# Designing a minibinder against an HPF/RaiA family protein

The target was an HPF/RaiA family ribosome-associated protein from a Deltaproteobacteria bacterium, possibly a single domain of the full protein.

Target sequence: MVTSGKRDGVVVDAPRNASPRQQEELGAFARHCIHRIEKELGTHDRWAIRISTTASGYTSYVEVHHLGVMLEMSGTGADGELATLDAMVRVEQLLRERRG

The starting binder, 74 residues long: SLEESIALVERFKSWFDSFIAEAERADPGERRRILTLLSYILDYVRELIREAGPDAAFHRRVYEEMRREYERAA

Folding the sequences together gives this model.
Amino acid sequence: MVTSGKRDGVVVDAPRNASPRQQEELGAFARHCIHRIEKELGTHDRWAIRISTTASGYTSYVEVHHLGVMLEMSGTGADGELATLDAMVRVEQLLRERRG
Amino acid sequence: SLEESIALVERFKSWFDSFIAEAERADPGERRRILTLLSYILDYVRELIREAGPDAAFHRRVYEEMRREYERAA
Repeated sequence: MVTSGKRDGVVVDAPRNASPRQQEELGAFARHCIHRIEKELGTHDRWAIRISTTASGYTSYVEVHHLGVMLEMSGTGADGELATLDAMVRVEQLLRERRG
Repeated sequence: SLEESIALVERFKSWFDSFIAEAERADPGERRRILTLLSYILDYVRELIREAGPDAAFHRRVYEEMRREYERAA
């Protein structure tokens, strides 16, 4: 069975100065987090993750779209993975609250 | 590569240790959030174990240590 285009609906934009290796690592980690969320709460139409540097570290903005609804959370951390993880945990919490 | 995978596990272990310490000081709501965050790290290290296959001895050792600390804190 061919998986729908929803799996191809994950975009991860690494910080402007990230090396190709850092971009790959950030993408892999972000997709891991998304896979975990979707395994428990169901697949979503589109995810967009944008990671940027700040004066104090990193910020990750996570957008998720499902059935015409868009949810967005941000997270912060010492590096891109931590910032993304912070945001993903907040997204998971919000998605669970919506179900409840 | 194996070297890159080991480096990732070392980085995640360092984060994990910091968050365990933070969870000990957190109020109940913040503690729950941190524990959820730690569970994501645990799952990712398990993924790295699977990817490393027969070469995952280091990864498994770190994972078991992290799992024990997580269970104690949870």

The site lay mainly on two target helices, one running through Arg21, Glu25, Phe29, His32 and Arg36, the other through Glu81, Leu82, Leu85, Asp86, Val89 and Glu92, with Asp79 in an adjoining loop. The binder faced it with its own first and second helices. All complexes described here were computer models, so every binding outcome is a prediction and not a measurement.

## Round 1: Y40F

Tyr40, on the binder's second helix, packed against the target's Cys33, Arg36, Leu85 and Val89. It also made a hydrogen bond to Glu92 and a backbone hydrogen bond with His32. With Y40F, computed binding stayed about level, and the starting design remained the running best.

Phenylalanine lost the Glu92 hydrogen bond but kept the other contacts and added packing against the target's Ile37 and Glu92. Binder Phe12 also came up against Glu81. The extra packing may have offset the missing hydroxyl.

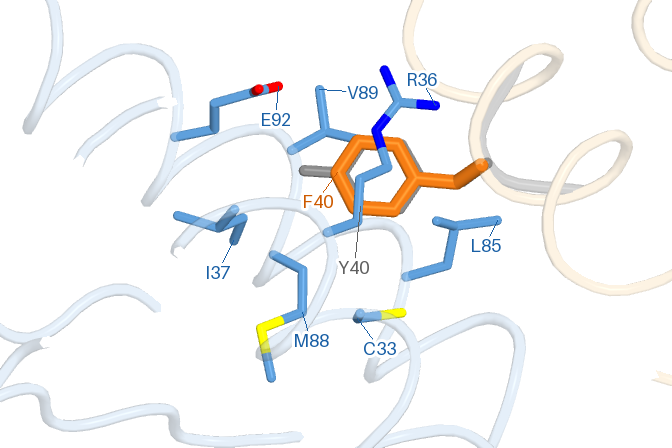
Y40F with the old side chain in gray, the new one in orange and target residues, including Cys33, Arg36, Leu85 and Glu92, in blue. These views use one predicted model apiece and draw its polar contacts as dashes; the text goes by what most predictions agree on, which may be fewer bonds.

## Round 2: L37K

Leu37, on the binder's second helix, rested against target Leu85. When L37K was made, predicted affinity rose, and this design became the running best.

The lysine still touched Leu85, and it also packed against target Asp86 and formed a salt bridge with it. Lysine has a hydrocarbon stem and a charged tip, which probably suited a spot where a nonpolar residue adjoined an acidic one.

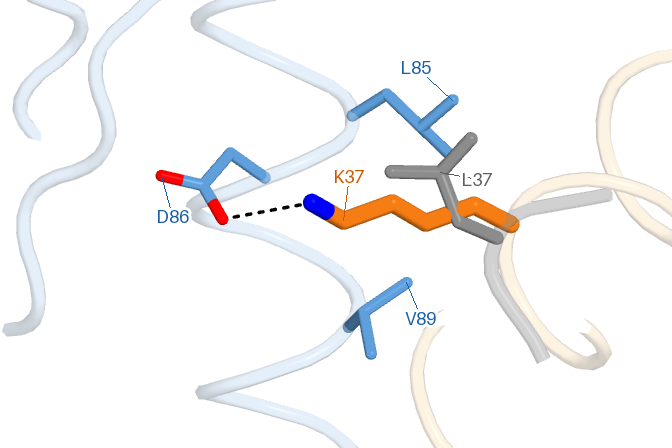
L37K beside target Leu85, Asp86 and Val89.

## Round 3: S39Q

Binder Ser39, also on the second helix, held target Arg36 through side-chain and backbone hydrogen bonds. The replacement S39Q made the modelled interaction much weaker and was discarded.

The binder took up a different pose, in which Gln39 had no lasting contact with the target. Glutamine can form hydrogen bonds too, but its longer side chain may not have fitted the close approach to Arg36 that serine allowed.

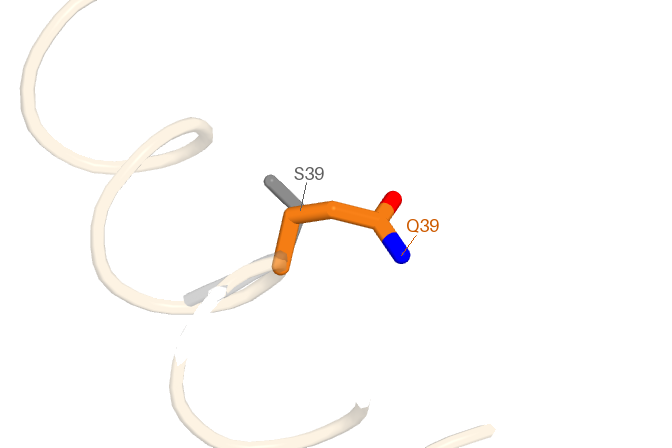
S39Q, with the old binder overlaid on the new pose and no target residue near enough to be drawn.

## Round 4: Y40F

Y40F was tried again, now alongside Lys37. Binder Tyr40 still lay among the target's Cys33, Arg36, Leu85 and Val89, with hydrogen bonds to His32 and Glu92. Predicted affinity was essentially unchanged, and tyrosine stayed.

As before, phenylalanine exchanged the Glu92 hydrogen bond for packing against the target's Ile37 and Glu92, apparently an even trade in this setting.

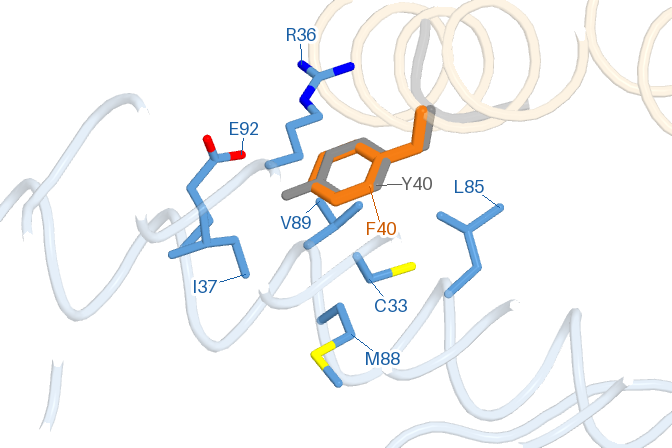
Y40F among target residues including Cys33, Arg36, Ile37, Val89 and Glu92.

## Round 5: R11M

Arg11, on the binder's first helix, formed salt bridges with the target's Glu25, Asp79 and Glu81. Computed binding went down with R11M, so the arginine was retained.

Methionine only grazed Glu81. It is long and flexible like arginine but uncharged, which suggested that this acidic cluster called for positive charge as well as reach.

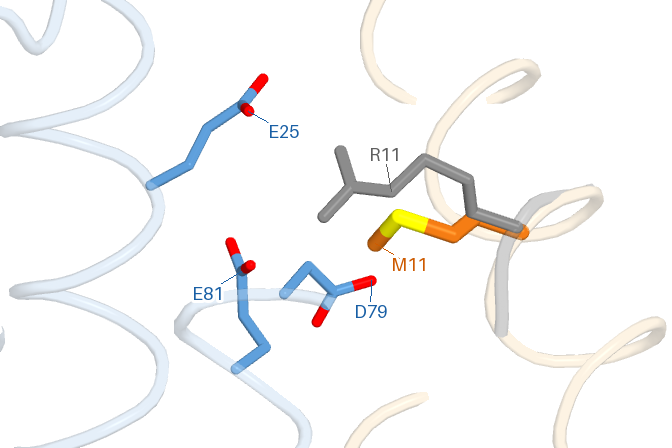
R11M near target Glu25, Asp79 and Glu81.

## Round 6: F12L

The neighboring binder residue, Phe12, packed against the target's Phe29 and Glu81. After F12L, predicted affinity fell sharply, and the running best stood.

The pose changed, leaving Leu12 against target Val89 instead. Leucine is hydrophobic, but it is shorter than phenylalanine and branched, and it may have been unable to meet Phe29 in the original arrangement.

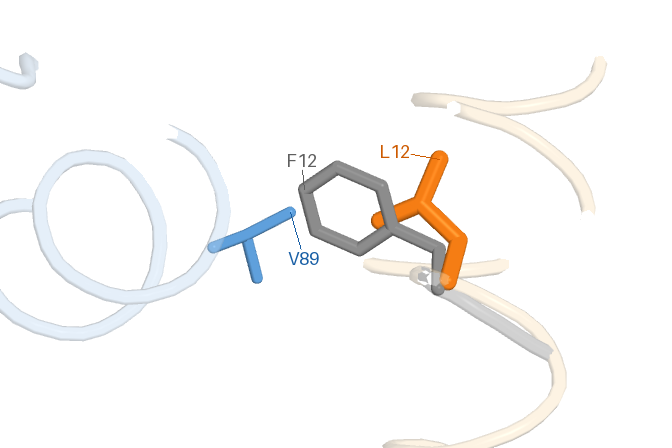
F12L near target Val89, with the old binder superimposed on the new pose.

## Round 7: R11Y

R11Y put an aromatic side chain in place of binder Arg11 and its salt bridges to the target's Glu25, Asp79 and Glu81. The modelled interaction got weaker, and the replacement was dropped.

Tyrosine packed against Asp79 and hydrogen-bonded to it, while binder Tyr40 lost its backbone hydrogen bond with target His32. A neutral hydrogen-bond donor seemed a poor substitute for a charge that could engage several acids.

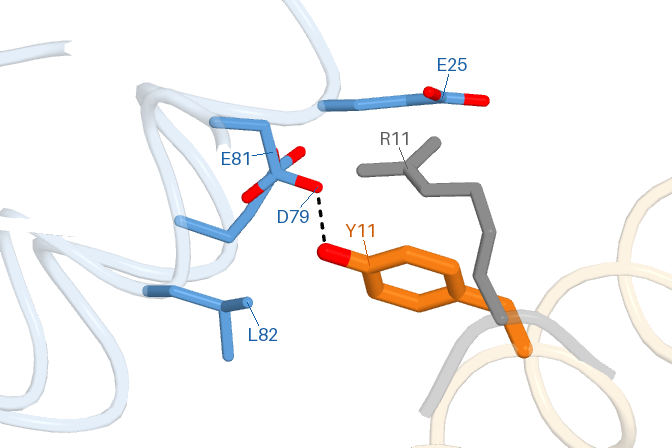
R11Y with target Glu25, Asp79, Glu81 and Leu82.

## Round 8: Y44F

Tyr44, on the binder's second helix, packed against the target's Phe29 and His32 and shared a backbone hydrogen bond with His32. With Y44F, computed binding went up, giving a new running best that carried Lys37 and Phe44.

Phenylalanine made the same contacts, so these did not explain the gain. One possibility was that the hydroxyl had no target partner, and burying an unpaired polar group costs energy.

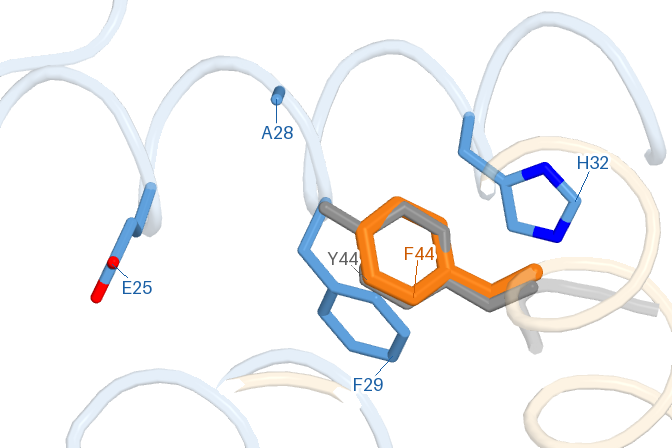
Y44F next to target Glu25, Ala28, Phe29 and His32.

## Round 9: Y40F

With Phe44 in place, Y40F again removed the hydroxyl from binder Tyr40, which was bonded to the target's Glu92 and His32 and packed against Cys33, Arg36, Leu85 and Val89. This time predicted affinity fell, and tyrosine was kept.

Phe40 made the same contacts as in the earlier rounds, so they offered no reason for the difference. The effect of a replacement can depend on the surrounding sequence.

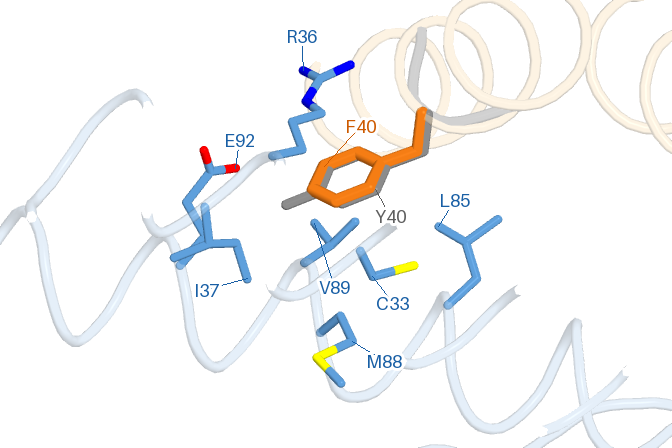
Y40F surrounded by target Cys33, Arg36, Ile37, Leu85, Met88, Val89 and Glu92.

## Round 10: E4R, L8I and W15K

Three replacements were made together on the binder's first helix: E4R, L8I and W15K. Glu4 had packed and formed a salt bridge with target Arg21, and Leu8 had touched Glu25. Trp15 had lain against Asp79, Glu81 and Leu82, with a hydrogen bond to Asp79. The modelled interaction got stronger, and all three entered the running best.

Arg4 paired with target Glu24, though it sat near the like charge of Arg21, and Ile8 still touched Glu25. Lys15 formed salt bridges with Asp79 and Glu81 while packing against Glu81 and Leu82. More positive charge facing an acidic surface was a plausible cause, but no single replacement could be credited.

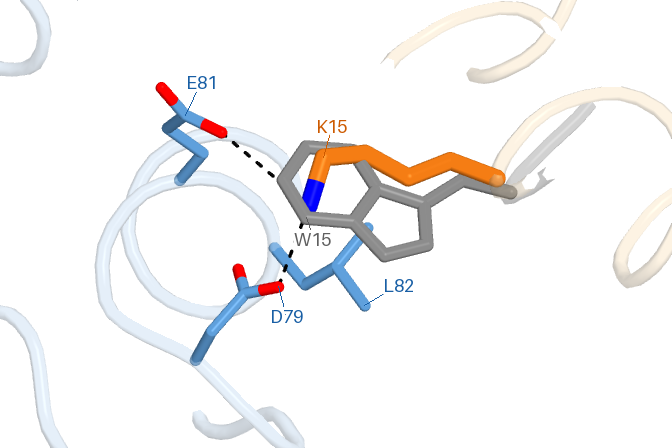
W15K beside target Asp79, Glu81 and Leu82.

## Round 11: T36R

Thr36, on the binder's second helix, packed against target Val89. T36R left computed binding about where it was and was not carried forward.

The new arginine kept the Val89 contact and formed a salt bridge with target Glu92, but came close to target Arg96. Elsewhere, binder Arg4 paired with Glu25, and binder Arg33 approached target Arg90. The added attractions and repulsions may have cancelled.

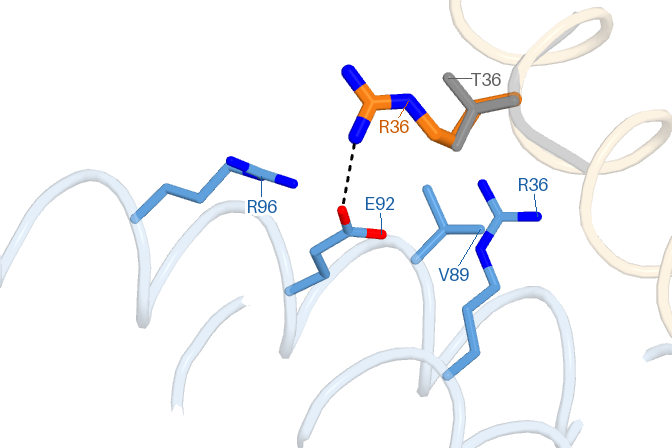
The binder's T36R with the target's Arg36, Val89, Glu92 and Arg96.

## Round 12: Y40N

Y40N removed the whole ring of binder Tyr40, which had touched the target's Cys33, Arg36, Leu85 and Val89 and bonded to His32 and Glu92. Predicted affinity held roughly steady, and the running best did not change.

Asparagine kept the backbone bond with His32, added a side-chain hydrogen bond to it, and packed only against Arg36 and Leu85. Binder Ser39 and Phe44 lost their backbone hydrogen bonds to the target. The new bond may have compensated, though the contacts did not fully account for the tolerance. An aromatic ring was apparently not essential here.

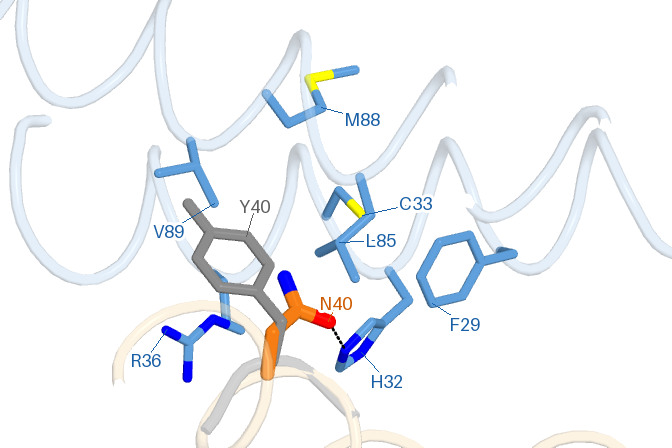
Y40N near target residues including His32, Arg36 and Leu85.

## Round 13: R11G, K37R and Y40F

This round combined R11G, K37R and Y40F. Binder Arg11 had been paired with the target's Glu25 and Glu81, Lys37 had engaged Leu85 and Asp86, and Tyr40 had occupied its usual place between His32 and Glu92. Computed binding went down, and none of the three was kept.

Gly11 made no stable contact, and binder Lys15 lost its hold on Glu81, although Arg4 gained a salt bridge with Glu25. Binder Arg37 retained Leu85 and the Asp86 salt bridge but neared target Arg90. Phe40 again traded a hydrogen bond for packing. Losing Arg11 was a likely contributor, given the earlier rounds, but the effects could not be separated.

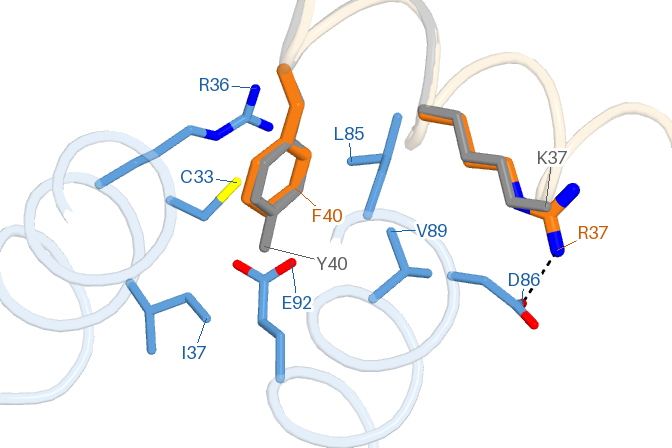
Y40F and K37R with target residues including Arg36, Leu85, Asp86, Val89 and Glu92.

## Round 14: K15R

Binder Lys15 formed salt bridges with the target's Asp79 and Glu81 and packed against Glu81 and Leu82. The modelled interaction was about as strong after K15R, so lysine remained.

Arginine reproduced those contacts, while binder Arg4 picked up Glu25 and binder Arg33 moved near target Arg90. Either long, positive side chain seemed to serve at this position.

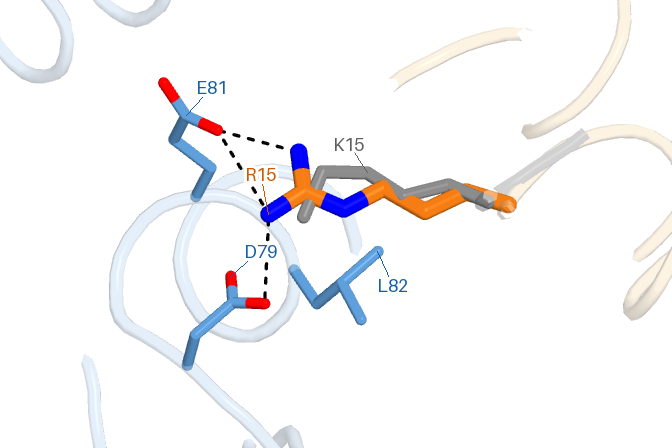
K15R facing target Asp79, Glu81 and Leu82.

## Round 15: R4D

Binder Arg4 was paired with target Glu24 and lay close to target Arg21. R4D reversed its charge, and predicted affinity barely moved. The running best kept arginine.

Aspartate formed a salt bridge with Arg21 instead. The target offered a partner of each sign here, which probably explained why either charge was accepted.

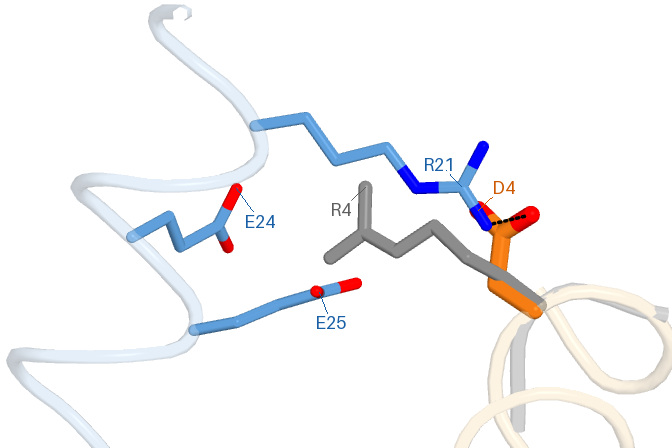
R4D near target Arg21, Glu24 and Glu25.

## Round 16: R11Y, S39A and D43Q

R11Y, S39A and D43Q were applied together. Binder Arg11 had formed salt bridges with the target's Glu25 and Glu81. On the second helix, Ser39 had hydrogen-bonded to target Arg36 and Asp43 had formed a salt bridge with it. The modelled interaction got weaker, and the set was rejected.

Tyr11 again packed and hydrogen-bonded with Asp79. Binder Lys15 lost both its salt bridges and its packing against Glu81, while Arg4 gained Glu25. Ala39 scarcely reached Arg36, and Gln43 met it through packing and a hydrogen bond. R11Y alone had already lowered computed binding, so the cost of the other two replacements remained uncertain.

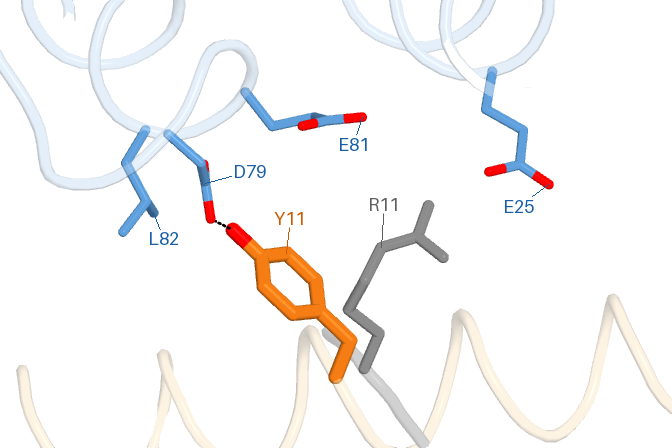
R11Y alongside target Glu25, Asp79, Glu81 and Leu82.

## Round 17: F12M

Binder Phe12, lying against the target's Phe29 and Glu81, underwent the replacement F12M. Computed binding stayed much the same, and phenylalanine was retained.

Methionine lost the Glu81 contact but still packed against Phe29. Its flexible, unbranched chain may have reached where leucine could not, suggesting that fit mattered more than aromatic character.

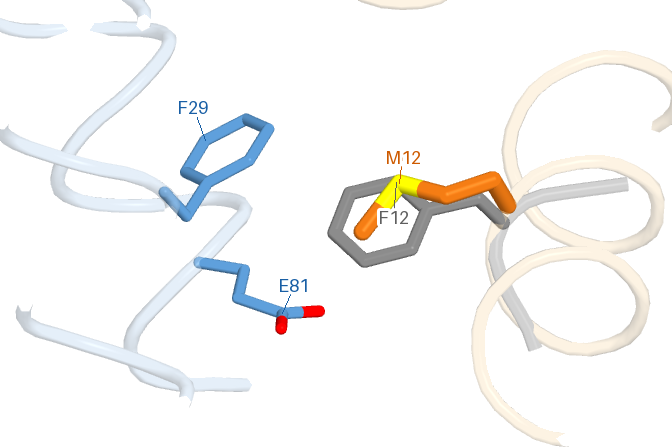
F12M with target Phe29 and Glu81.

## The final design

The best design overall was the one from round 10, carrying E4R, L8I, W15K, L37K and Y44F. Its predicted affinity was far higher than that of the starting binder, and its interface was modelled with confidence.

Final sequence: SLERSIAIVERFKSKFDSFIAEAERADPGERRRILTKLSYILDFVRELIREAGPDAAFHRRVYEEMRREYERAA

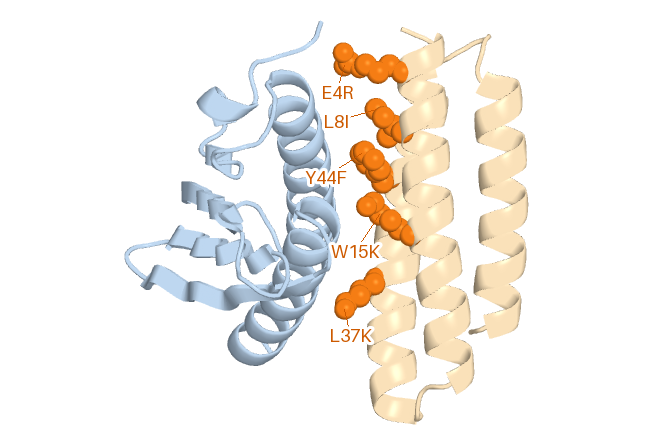
The whole final complex, with the target in pale blue, the binder in pale orange and the side chains that differ from the start as orange spheres.

## What this target wants from a binder

The predictions favored positive side chains facing the target's acids: binder Arg11 toward Glu25 and Glu81, lysine or arginine at position 15 toward Asp79 and Glu81, and Lys37 across Leu85 to Asp86. Around target Phe29, they favored phenylalanine or methionine at binder position 12 and phenylalanine over tyrosine at 44. Target Arg36 was held by the binder's small, polar Ser39 and acidic Asp43, though the latter was never tested alone. Binder Phe19 and Ile41 supplied further packing around Leu82 and Leu85 and were not varied.

Other binder positions were more permissive. Position 4 accepted either charge, and 36 accepted threonine or arginine. Position 40 tolerated asparagine as well as tyrosine, while phenylalanine there never raised predicted affinity and once lowered it on its own.

The models argued against an uncharged residue at position 11 and, most strongly, against leucine at 12 or glutamine at 39, each of which shifted the pose and sharply reduced computed binding.